# Mutating an antibody Fv against a helical DUF4404 surface

The site on this DUF4404 family protein from Burkholderiales poses a problem of mixed chemistry. Its helices display hydrophobic side chains among acidic and basic ones, so a binder has to cover nonpolar surface without stripping nearby charges of both water and partners. All structures and binding effects here are computed, and experiments might show something different.

Target sequence: MSQVDRLIEQHILESESHLRHIDELMDQARETSAPLHPALQARLSEIDQMRQAVADDLAGLRMDTGSGDPVQVRSTLQTLGAELEKALAAVMDTGRH

Starting Fv: VH: QVQLQQPGAELVQPGTSVRLSCKASGYTFTDYPIHWVKQRPGQGLEWIGEILPFNGDTNYNEKFKTKATLTVDKSSSTAYMQLSSLTSEDSAVYYCTRRDSTKSSLGYWGQGTLVTVSA VL: DIQMTQSPASLSASVGETVTITCRASGNIRVFLAWYQQKQGKSPQLLVYNAKNLADGVPSRFSGSESGTQYSLKINSLQPEDFGSYYCQHKALSSSTFGSGTKLELK

Here is the predicted structure of the unmutated complex.
Amino acid sequence: MSQVDRLIEQHILESESHLRHIDELMDQARETSAPLHPALQARLSEIDQMRQAVADDLAGLRMDTGSGDPVQVRSTLQTLGAELEKALAAVMDTGRH
Amino acid sequence: QVQLQQPGAELVQPGTSVRLSCKASGYTFTDYPIHWVKQRPGQGLEWIGEILPFNGDTNYNEKFKTKATLTVDKSSSTAYMQLSSLTSEDSAVYYCTRRDSTKSSLGYWGQGTLVTVSA
Amino acid sequence: DIQMTQSPASLSASVGETVTITCRASGNIRVFLAWYQQKQGKSPQLLVYNAKNLADGVPSRFSGSESGTQYSLKINSLQPEDFGSYYCQHKALSSSTFGSGTKLELK
């Protein structure tokens, strides 16, 4: 494996880890017993839509299409994770009233 | 019917601050973020930031992070943007805007407030 | 980080002509692009969302398309009321970027 291939694989593995973390956070949000505020539901839906689009890009990188940008995929997933954590924190605050 | 009401104009002096208002009606104010957009005369649109009235969460364009402060008053369904340390570069129309109900694009716009910074 | 390069900056055309305005994104923005029309002295109005979907009430002579990182707004059979400025916008989760704008002048 060349040094370039090793760097690409490292970005893919990090992105897969970020994606798994995002999925765990989304599951936590779905397990709350209280109805979510409409603004928070809309935010989580927006995050999930973007997550799916980036996950499709990541799958393309893994299948050796070579056309994707592994740095952009990783940074986008990092941003999605941060926004999801922010939204999940707001859900916890709403539940306490 | 969704409406965002803004004052038409503000004349202010350099080095001072101004607080612009955006009164929302026709929908549940806490359900949607309010976005703010700058447009200098004869120039394009610049996104300043957004605030979610439900919890006060904000996102700012890095360019405006120290210039603009976004707040809300839930009881009056009013969003505010304070612009600090005014210079001639801050002379512009400032719009508040809200996304469409079913899409993330900005479907509802206020009429804009013309801020003129002059001595 | 995403920059939107919009062209042309200005465009003159006759009623009945077909024109195309473009925006190029500096990275992959997928379908998350909108088009707005602003008539002189008025607020912007949404024309297209998600790259190709017409907003409510927008005439079918407007269409949006994408190819790679390039996005186009096409106006078929220009009408006098189409005069004004046009802007693209990319919206990310916590940020937004407008293109520099295109002024469309009718002859």

Binder residues carry HC (heavy chain) or LC (light chain), while target residues have no prefix. Numbering runs sequentially along each chain and follows no antibody scheme. Each round mutates the parent, the best design so far.

## Round 1: HC T30P + HC F54W + LC R30E + LC K91Y

This variant is predicted to bind worse and is dropped. In the parent, LC R30 forms a salt bridge with D57, LC K91 forms another with E46, HC F54 rests against H37 and L40, and HC T30 grazes the target. The variant cannot be placed reliably, so its contacts are unknown. Repulsion between LC E30 and D57 is one plausible cause.

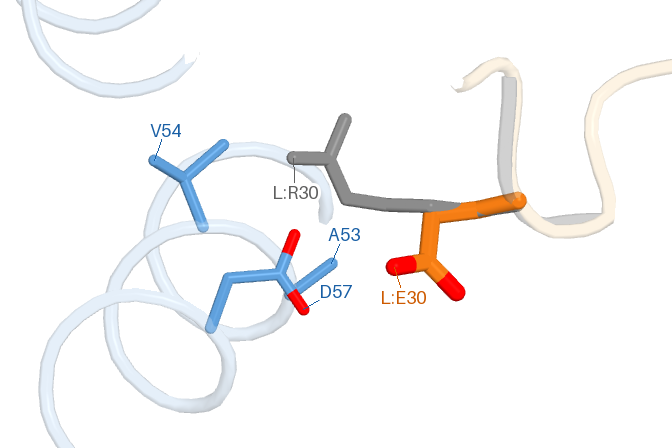
LC R30E near A53, V54 and D57, with the variant overlaid on the parent's pose, the old side chain gray, the new one orange and target residues blue. Dashes in these pictures mark polar contacts in a single prediction; some don't hold up in repeat predictions, and the text doesn't count them.

## Round 2: HC T30E + HC S104Q

Computed binding goes up, and both mutations enter the parent. HC E30 hydrogen-bonds to H37, which threonine only brushed, and HC Q104 in CDR-H3 lies against E46, which serine hardly reached. HC F54 also gains contact with A39. Longer polar side chains may close gaps, though neither mutation is tested alone.

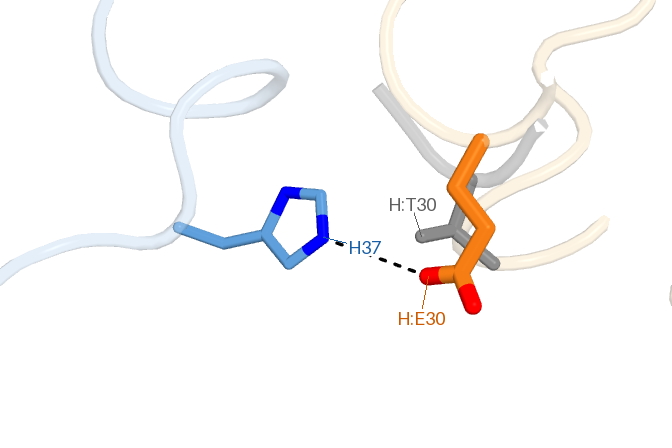
HC T30E beside H37.

## Round 3: HC D31A + HC D57A

By the model, the double alanine variant is far less likely to bind, so the parent stays. HC D31 only skims H37, P38 and A39 in the parent, and HC D57 skims K86. The variant has no dependable pose, and such light contacts do not explain so large a loss.

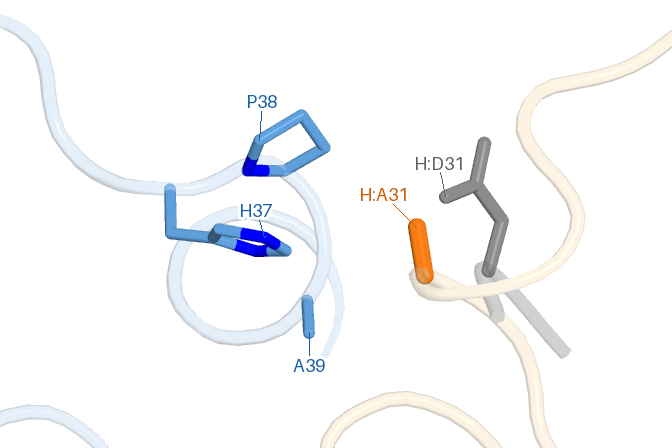
HC D31A near H37, P38 and A39.

## Round 4: HC F54Y + LC G27A + LC R30D + LC S94N

Predicted binding is weaker, and the set is discarded. HC Y54 keeps the phenylalanine's partners, LC A27 meets Q72, and LC N94 hydrogen-bonds to R43 as well as E83. However, LC D30 replaces the salt bridge to D57 with a like charge, and LC N28 loses its backbone hydrogen bond to Q72. Facing an acid with an acid probably helps outweigh the new contacts.

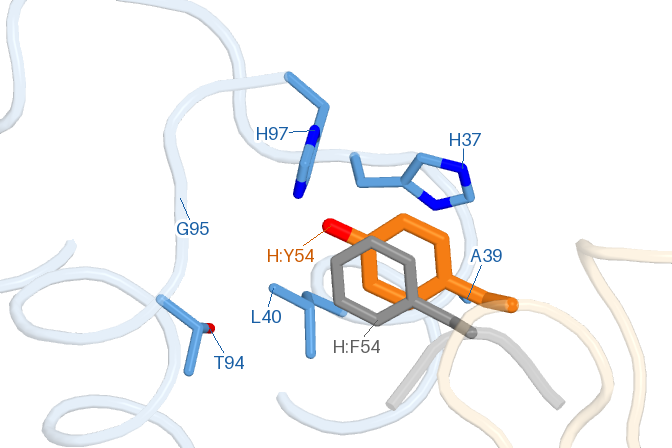
HC F54Y with H37, A39, L40 and T94.

## Round 5: HC E30T + HC K103P + LC V31R

This combination is predicted to bind more tightly and becomes the parent. Restoring HC T30 gives up the hydrogen bond to H37, which is evidently dispensable. HC P103 sits against E46, whereas lysine had no stable contact. HC Q104 shifts from E46 to a hydrogen bond with Q49, and LC R30 gains one with Q72. Neither residue at LC position 31 steadily touches the target, so any contribution there is probably indirect.

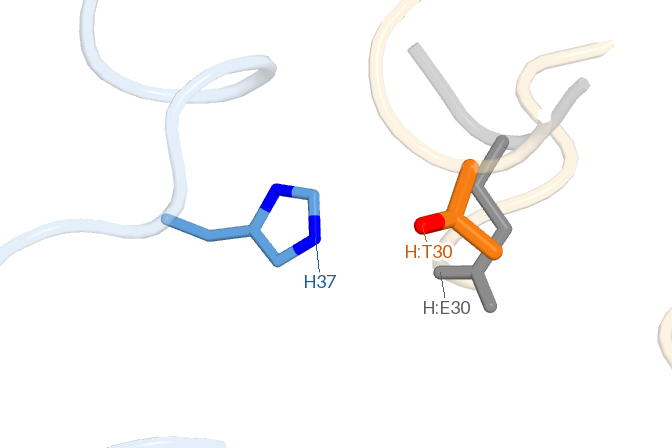
HC E30T beside H37.

## Round 6: HC F54Y + LC R30Y + LC A92P

Computed binding goes down sharply, leaving the parent in place. LC Y30 still covers A53 and V54 and hydrogen-bonds to D57, but lacks the salt bridge and the bond to Q72. Next to the new proline, LC L93 loses its packing and backbone hydrogen bond with R43, perhaps because proline constrains the loop. New hydrogen bonds from HC Y54 to T94 and HC N59 to K86 do not compensate.

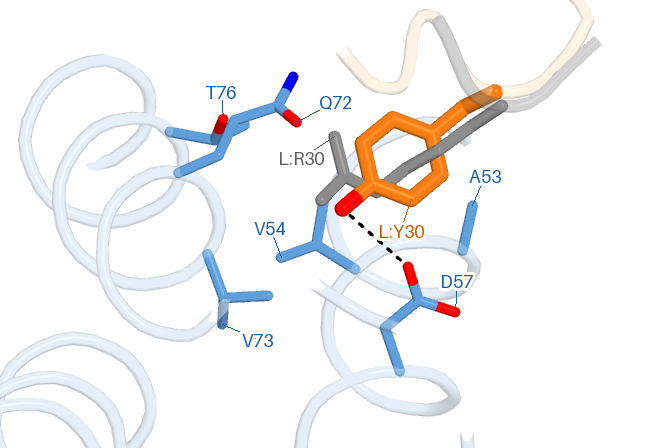
LC R30Y among A53, V54, D57 and Q72.

## Round 7: HC T30A + HC P103V + LC R30S

The triple mutant is predicted to bind much more weakly and is set aside. LC S30 hydrogen-bonds to D57 but has neither arginine's charge nor its reach across A53, V54 and Q72, a likely source of the loss. HC V103 loses the proline's contact with E46, and HC Q104 moves back from Q49 to E46. HC A30 stays peripheral.

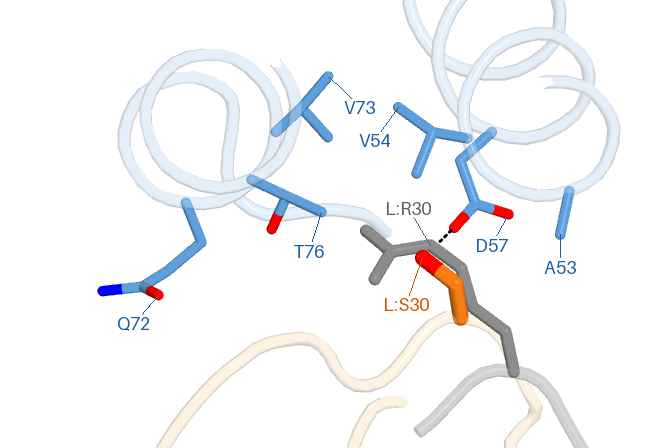
LC R30S among A53, V54, D57 and Q72.

## Round 8: HC Y32L + HC T102N + HC L106F + LC K52N

Predicted binding is stronger, and all four mutations are carried forward. None of the replaced residues had a steady target contact. Now HC L32 grazes A42, HC N102 grazes Q49, and LC F32 settles against Q49, while HC F106 and LC N52 make no lasting contact. These small changes do not clearly explain the gain.

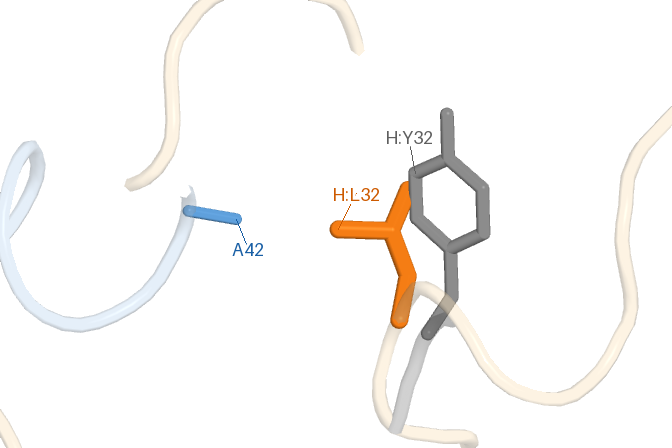
HC Y32L near A42.

## Round 9: HC N102T + HC P103Y

Computed binding is about the same, and the parent is kept. HC Y103 gives up the proline's contacts with E46 and Q49, and both HC Q104 and LC F32 release Q49. In exchange, the HC T102 backbone hydrogen-bonds to Q49 and HC Q104 leans on E46. CDR-H3 seems able to meet this polar patch in more than one way.

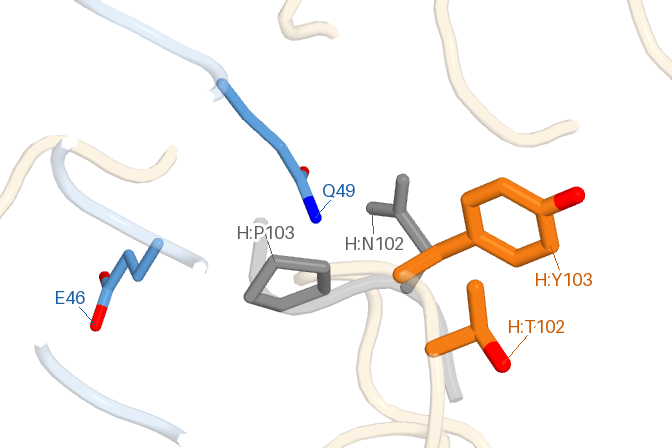
HC N102T + HC P103Y near E46 and Q49.

## Round 10: HC L32Y + HC P103K + HC Q104S + LC R31V

These reversions to starting residues are predicted to make binding far weaker and are rejected. The HC P103 packing and the HC Q104 hydrogen bond to Q49 vanish together. LC R30, though unchanged, loses its packing against D57 and its bond to Q72. The reverted residues may therefore matter partly by positioning others, but their shares cannot be separated.

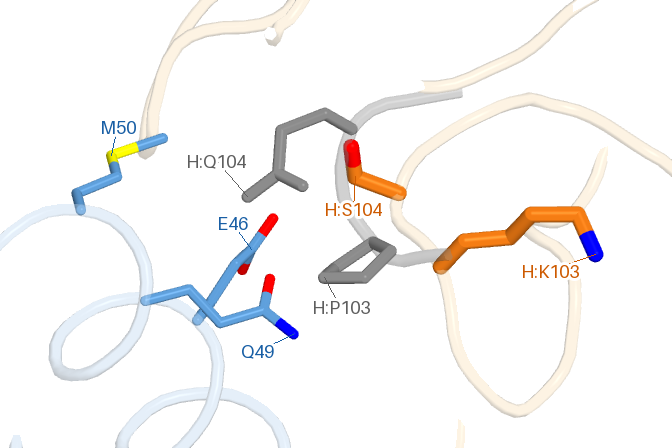
HC P103K + HC Q104S near E46, Q49 and M50.

## Round 11: HC L32E + LC A92I

This variant is much less likely to bind, by the model, and is dropped. HC E32 has no steady contact, while LC I92 presses on M50, which alanine only brushed. The LC L93 backbone hydrogen bond switches from R43 to E46, R43 pairs with HC E50, and LC R30 loses its bond to Q72. As with proline, replacing LC A92 may disturb the seating of CDR-L3.

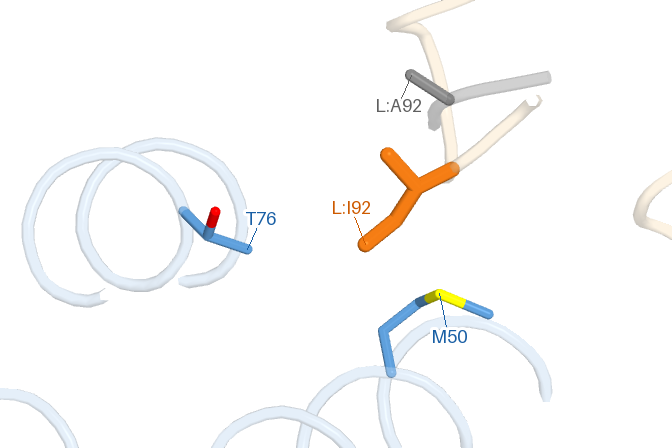
LC A92I near M50 and T76.

## Round 12: HC D31R + HC F54Y + LC F32I + LC S94R

Predicted binding is far weaker, so the parent stands. The mutations alter HC D31 at P38, HC F54 at H37, A39 and L40, LC F32 over Q49, M50 and A53, and the LC S94 hydrogen bond to E83. Without a trustworthy pose for the variant, the loss cannot be traced to any one of them.

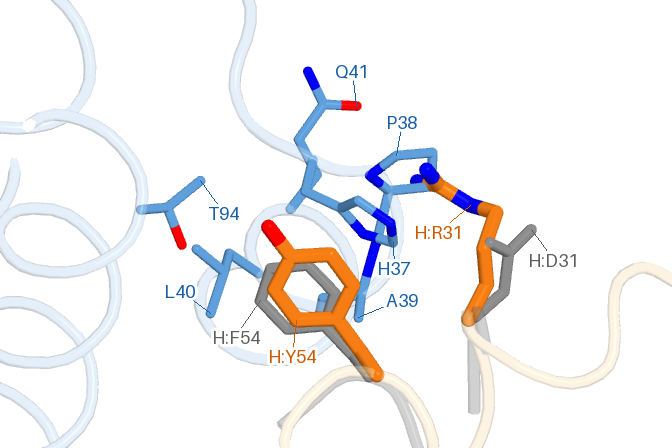
HC D31R + HC F54Y near H37, P38, A39 and L40, with the variant overlaid on the parent's pose.

## Round 13: HC T58N + LC L93Y

Computed binding drops steeply, and neither mutation is kept. LC L93 nestles among R43, E46, I47, M50, L80 and E83. Tyrosine loses M50, L80 and the backbone bond to R43, and neighboring LC S94 loses its bond to E83. Since HC T58 was only marginally in contact, a rigid ring fitting poorly in this hydrophobic hollow is the likelier cause.

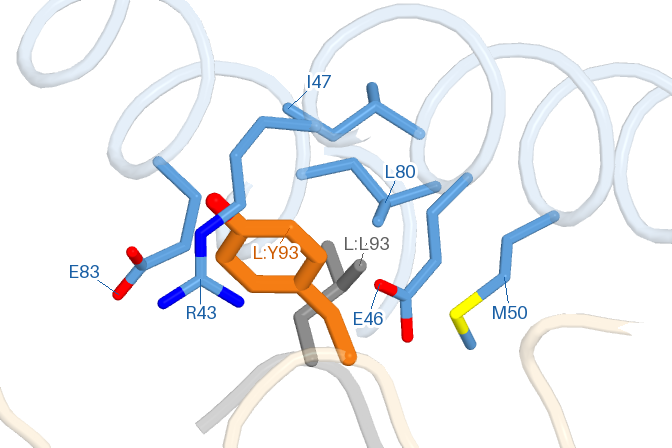
LC L93Y among R43, E46, I47, M50, L80 and E83.

## Round 14: HC N55F + LC K91Q

The pair is predicted to bind about as well as the parent, which stays. HC F55 spreads over A39, L40, R43, A87 and A90, but HC L52 loses A39 and HC F54 trades L40 for V91. LC Q91 gives up the salt bridge to E46, and HC R99 takes it over, along with the unfavorable closeness to R43. Gains and losses appear to cancel.

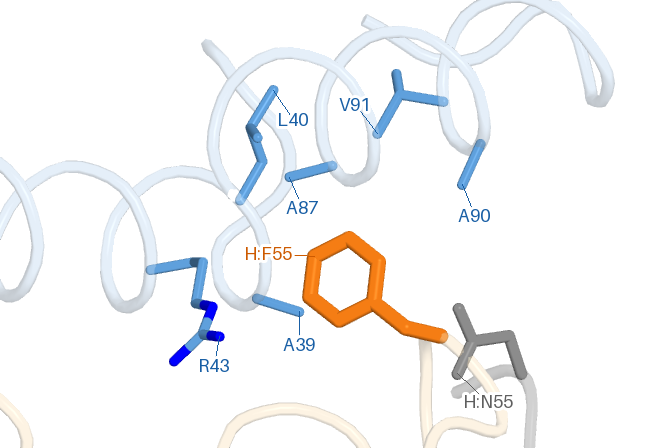
HC N55F near A39, L40, R43, A87 and A90, with the parent overlaid on the new pose.

## Round 15: HC F54Y + LC R30Y

The double tyrosine variant is predicted to bind worse and is discarded. HC Y54 keeps the same partners. LC Y30 preserves arginine's packing but loses the salt bridge to D57 and the bond to Q72, while LC L93 slips off M50. Packing alone seems insufficient at LC position 30. The steeper fall in round 6 hints at an added cost from LC A92P, although the parents differ.

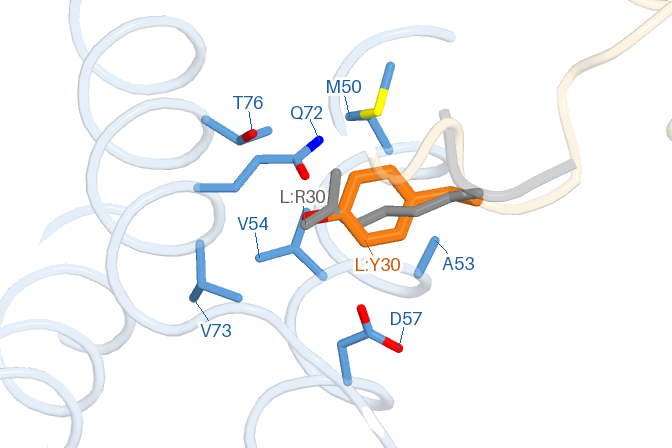
LC R30Y with M50, A53, V54, D57 and Q72.

## Round 16: HC L52K + LC S94A

Predicted binding hardly changes, and the parent is retained. HC K52 exchanges packing against A39 for a position near the like-charged R43, and LC A94 cannot make serine's hydrogen bond to E83. Both changes look unfavorable, so the contacts do not account for the tolerance.

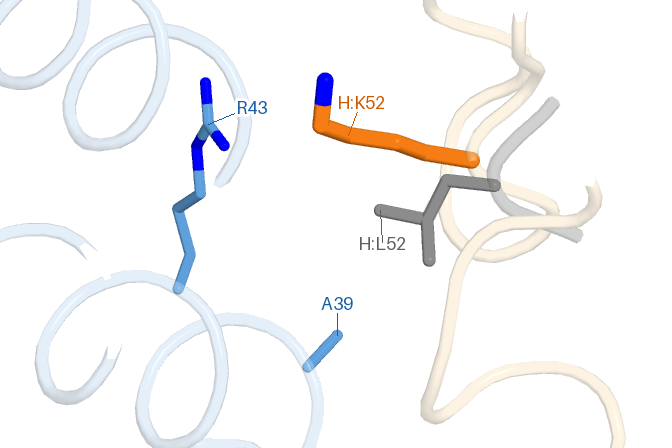
HC L52K near A39 and R43.

## Round 17: HC F54N + HC P103N

Computed binding stays roughly level, and the variant is not adopted. HC N54 loses L40 but still touches H37 and A39, adding a hydrogen bond to H37. HC N103 has no steady contact, and HC Q104 again shifts from Q49 to E46. Neither the aromatic ring nor the proline appears essential.

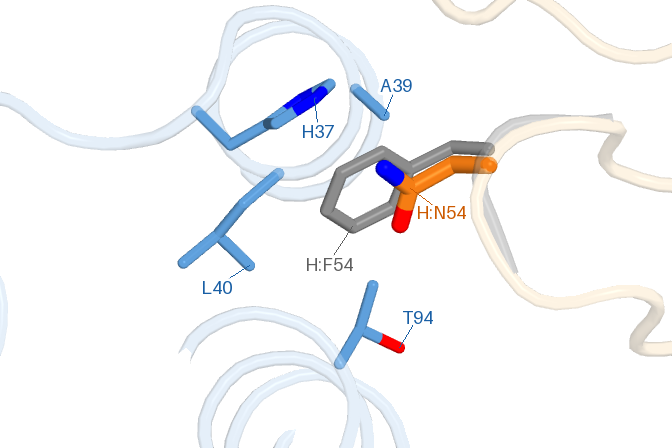
HC F54N with H37, A39, L40 and T94.

## The final design

The best design comes from round 8 and is predicted to bind far better than the start, with a confidently modelled interface. It carries HC Y32L + HC T102N + HC K103P + HC S104Q + HC L106F + LC V31R + LC K52N.

Final Fv: VH: QVQLQQPGAELVQPGTSVRLSCKASGYTFTDLPIHWVKQRPGQGLEWIGEILPFNGDTNYNEKFKTKATLTVDKSSSTAYMQLSSLTSEDSAVYYCTRRDSNPQSFGYWGQGTLVTVSA VL: DIQMTQSPASLSASVGETVTITCRASGNIRRFLAWYQQKQGKSPQLLVYNANNLADGVPSRFSGSESGTQYSLKINSLQPEDFGSYYCQHKALSSSTFGSGTKLELK

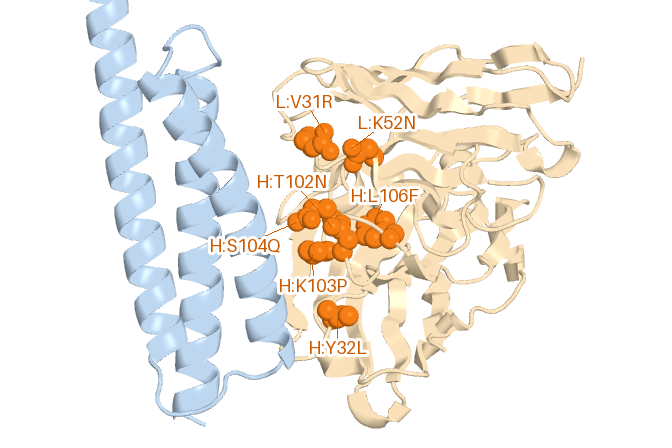
The final complex, with the target pale blue, the binder pale orange and side chains that differ from the start as orange spheres.

## What this target asks of a binder

The predictions favor two light-chain anchors. Arginine at LC position 30 lays its hydrocarbon stem over A53 and V54 while engaging D57 and Q72. Leucine at LC position 93 fits against I47, M50 and L80, with a small alanine before it and its backbone bonded to R43. Between them, the ring of LC F32 covers Q49, M50 and A53.

The heavy chain appears more adaptable. The favored CDR-H3 offers proline and glutamine at HC positions 103 and 104 to E46 and Q49, though tyrosine or asparagine can stand in for the proline. HC position 54 accepts phenylalanine or asparagine beside H37.

The predictions discourage acidic or neutral replacements for LC R30, tyrosine at LC position 93, proline or isoleucine at LC position 92, and removing HC D31 and HC D57 together. Because every round combines mutations, each single-position preference remains an inference.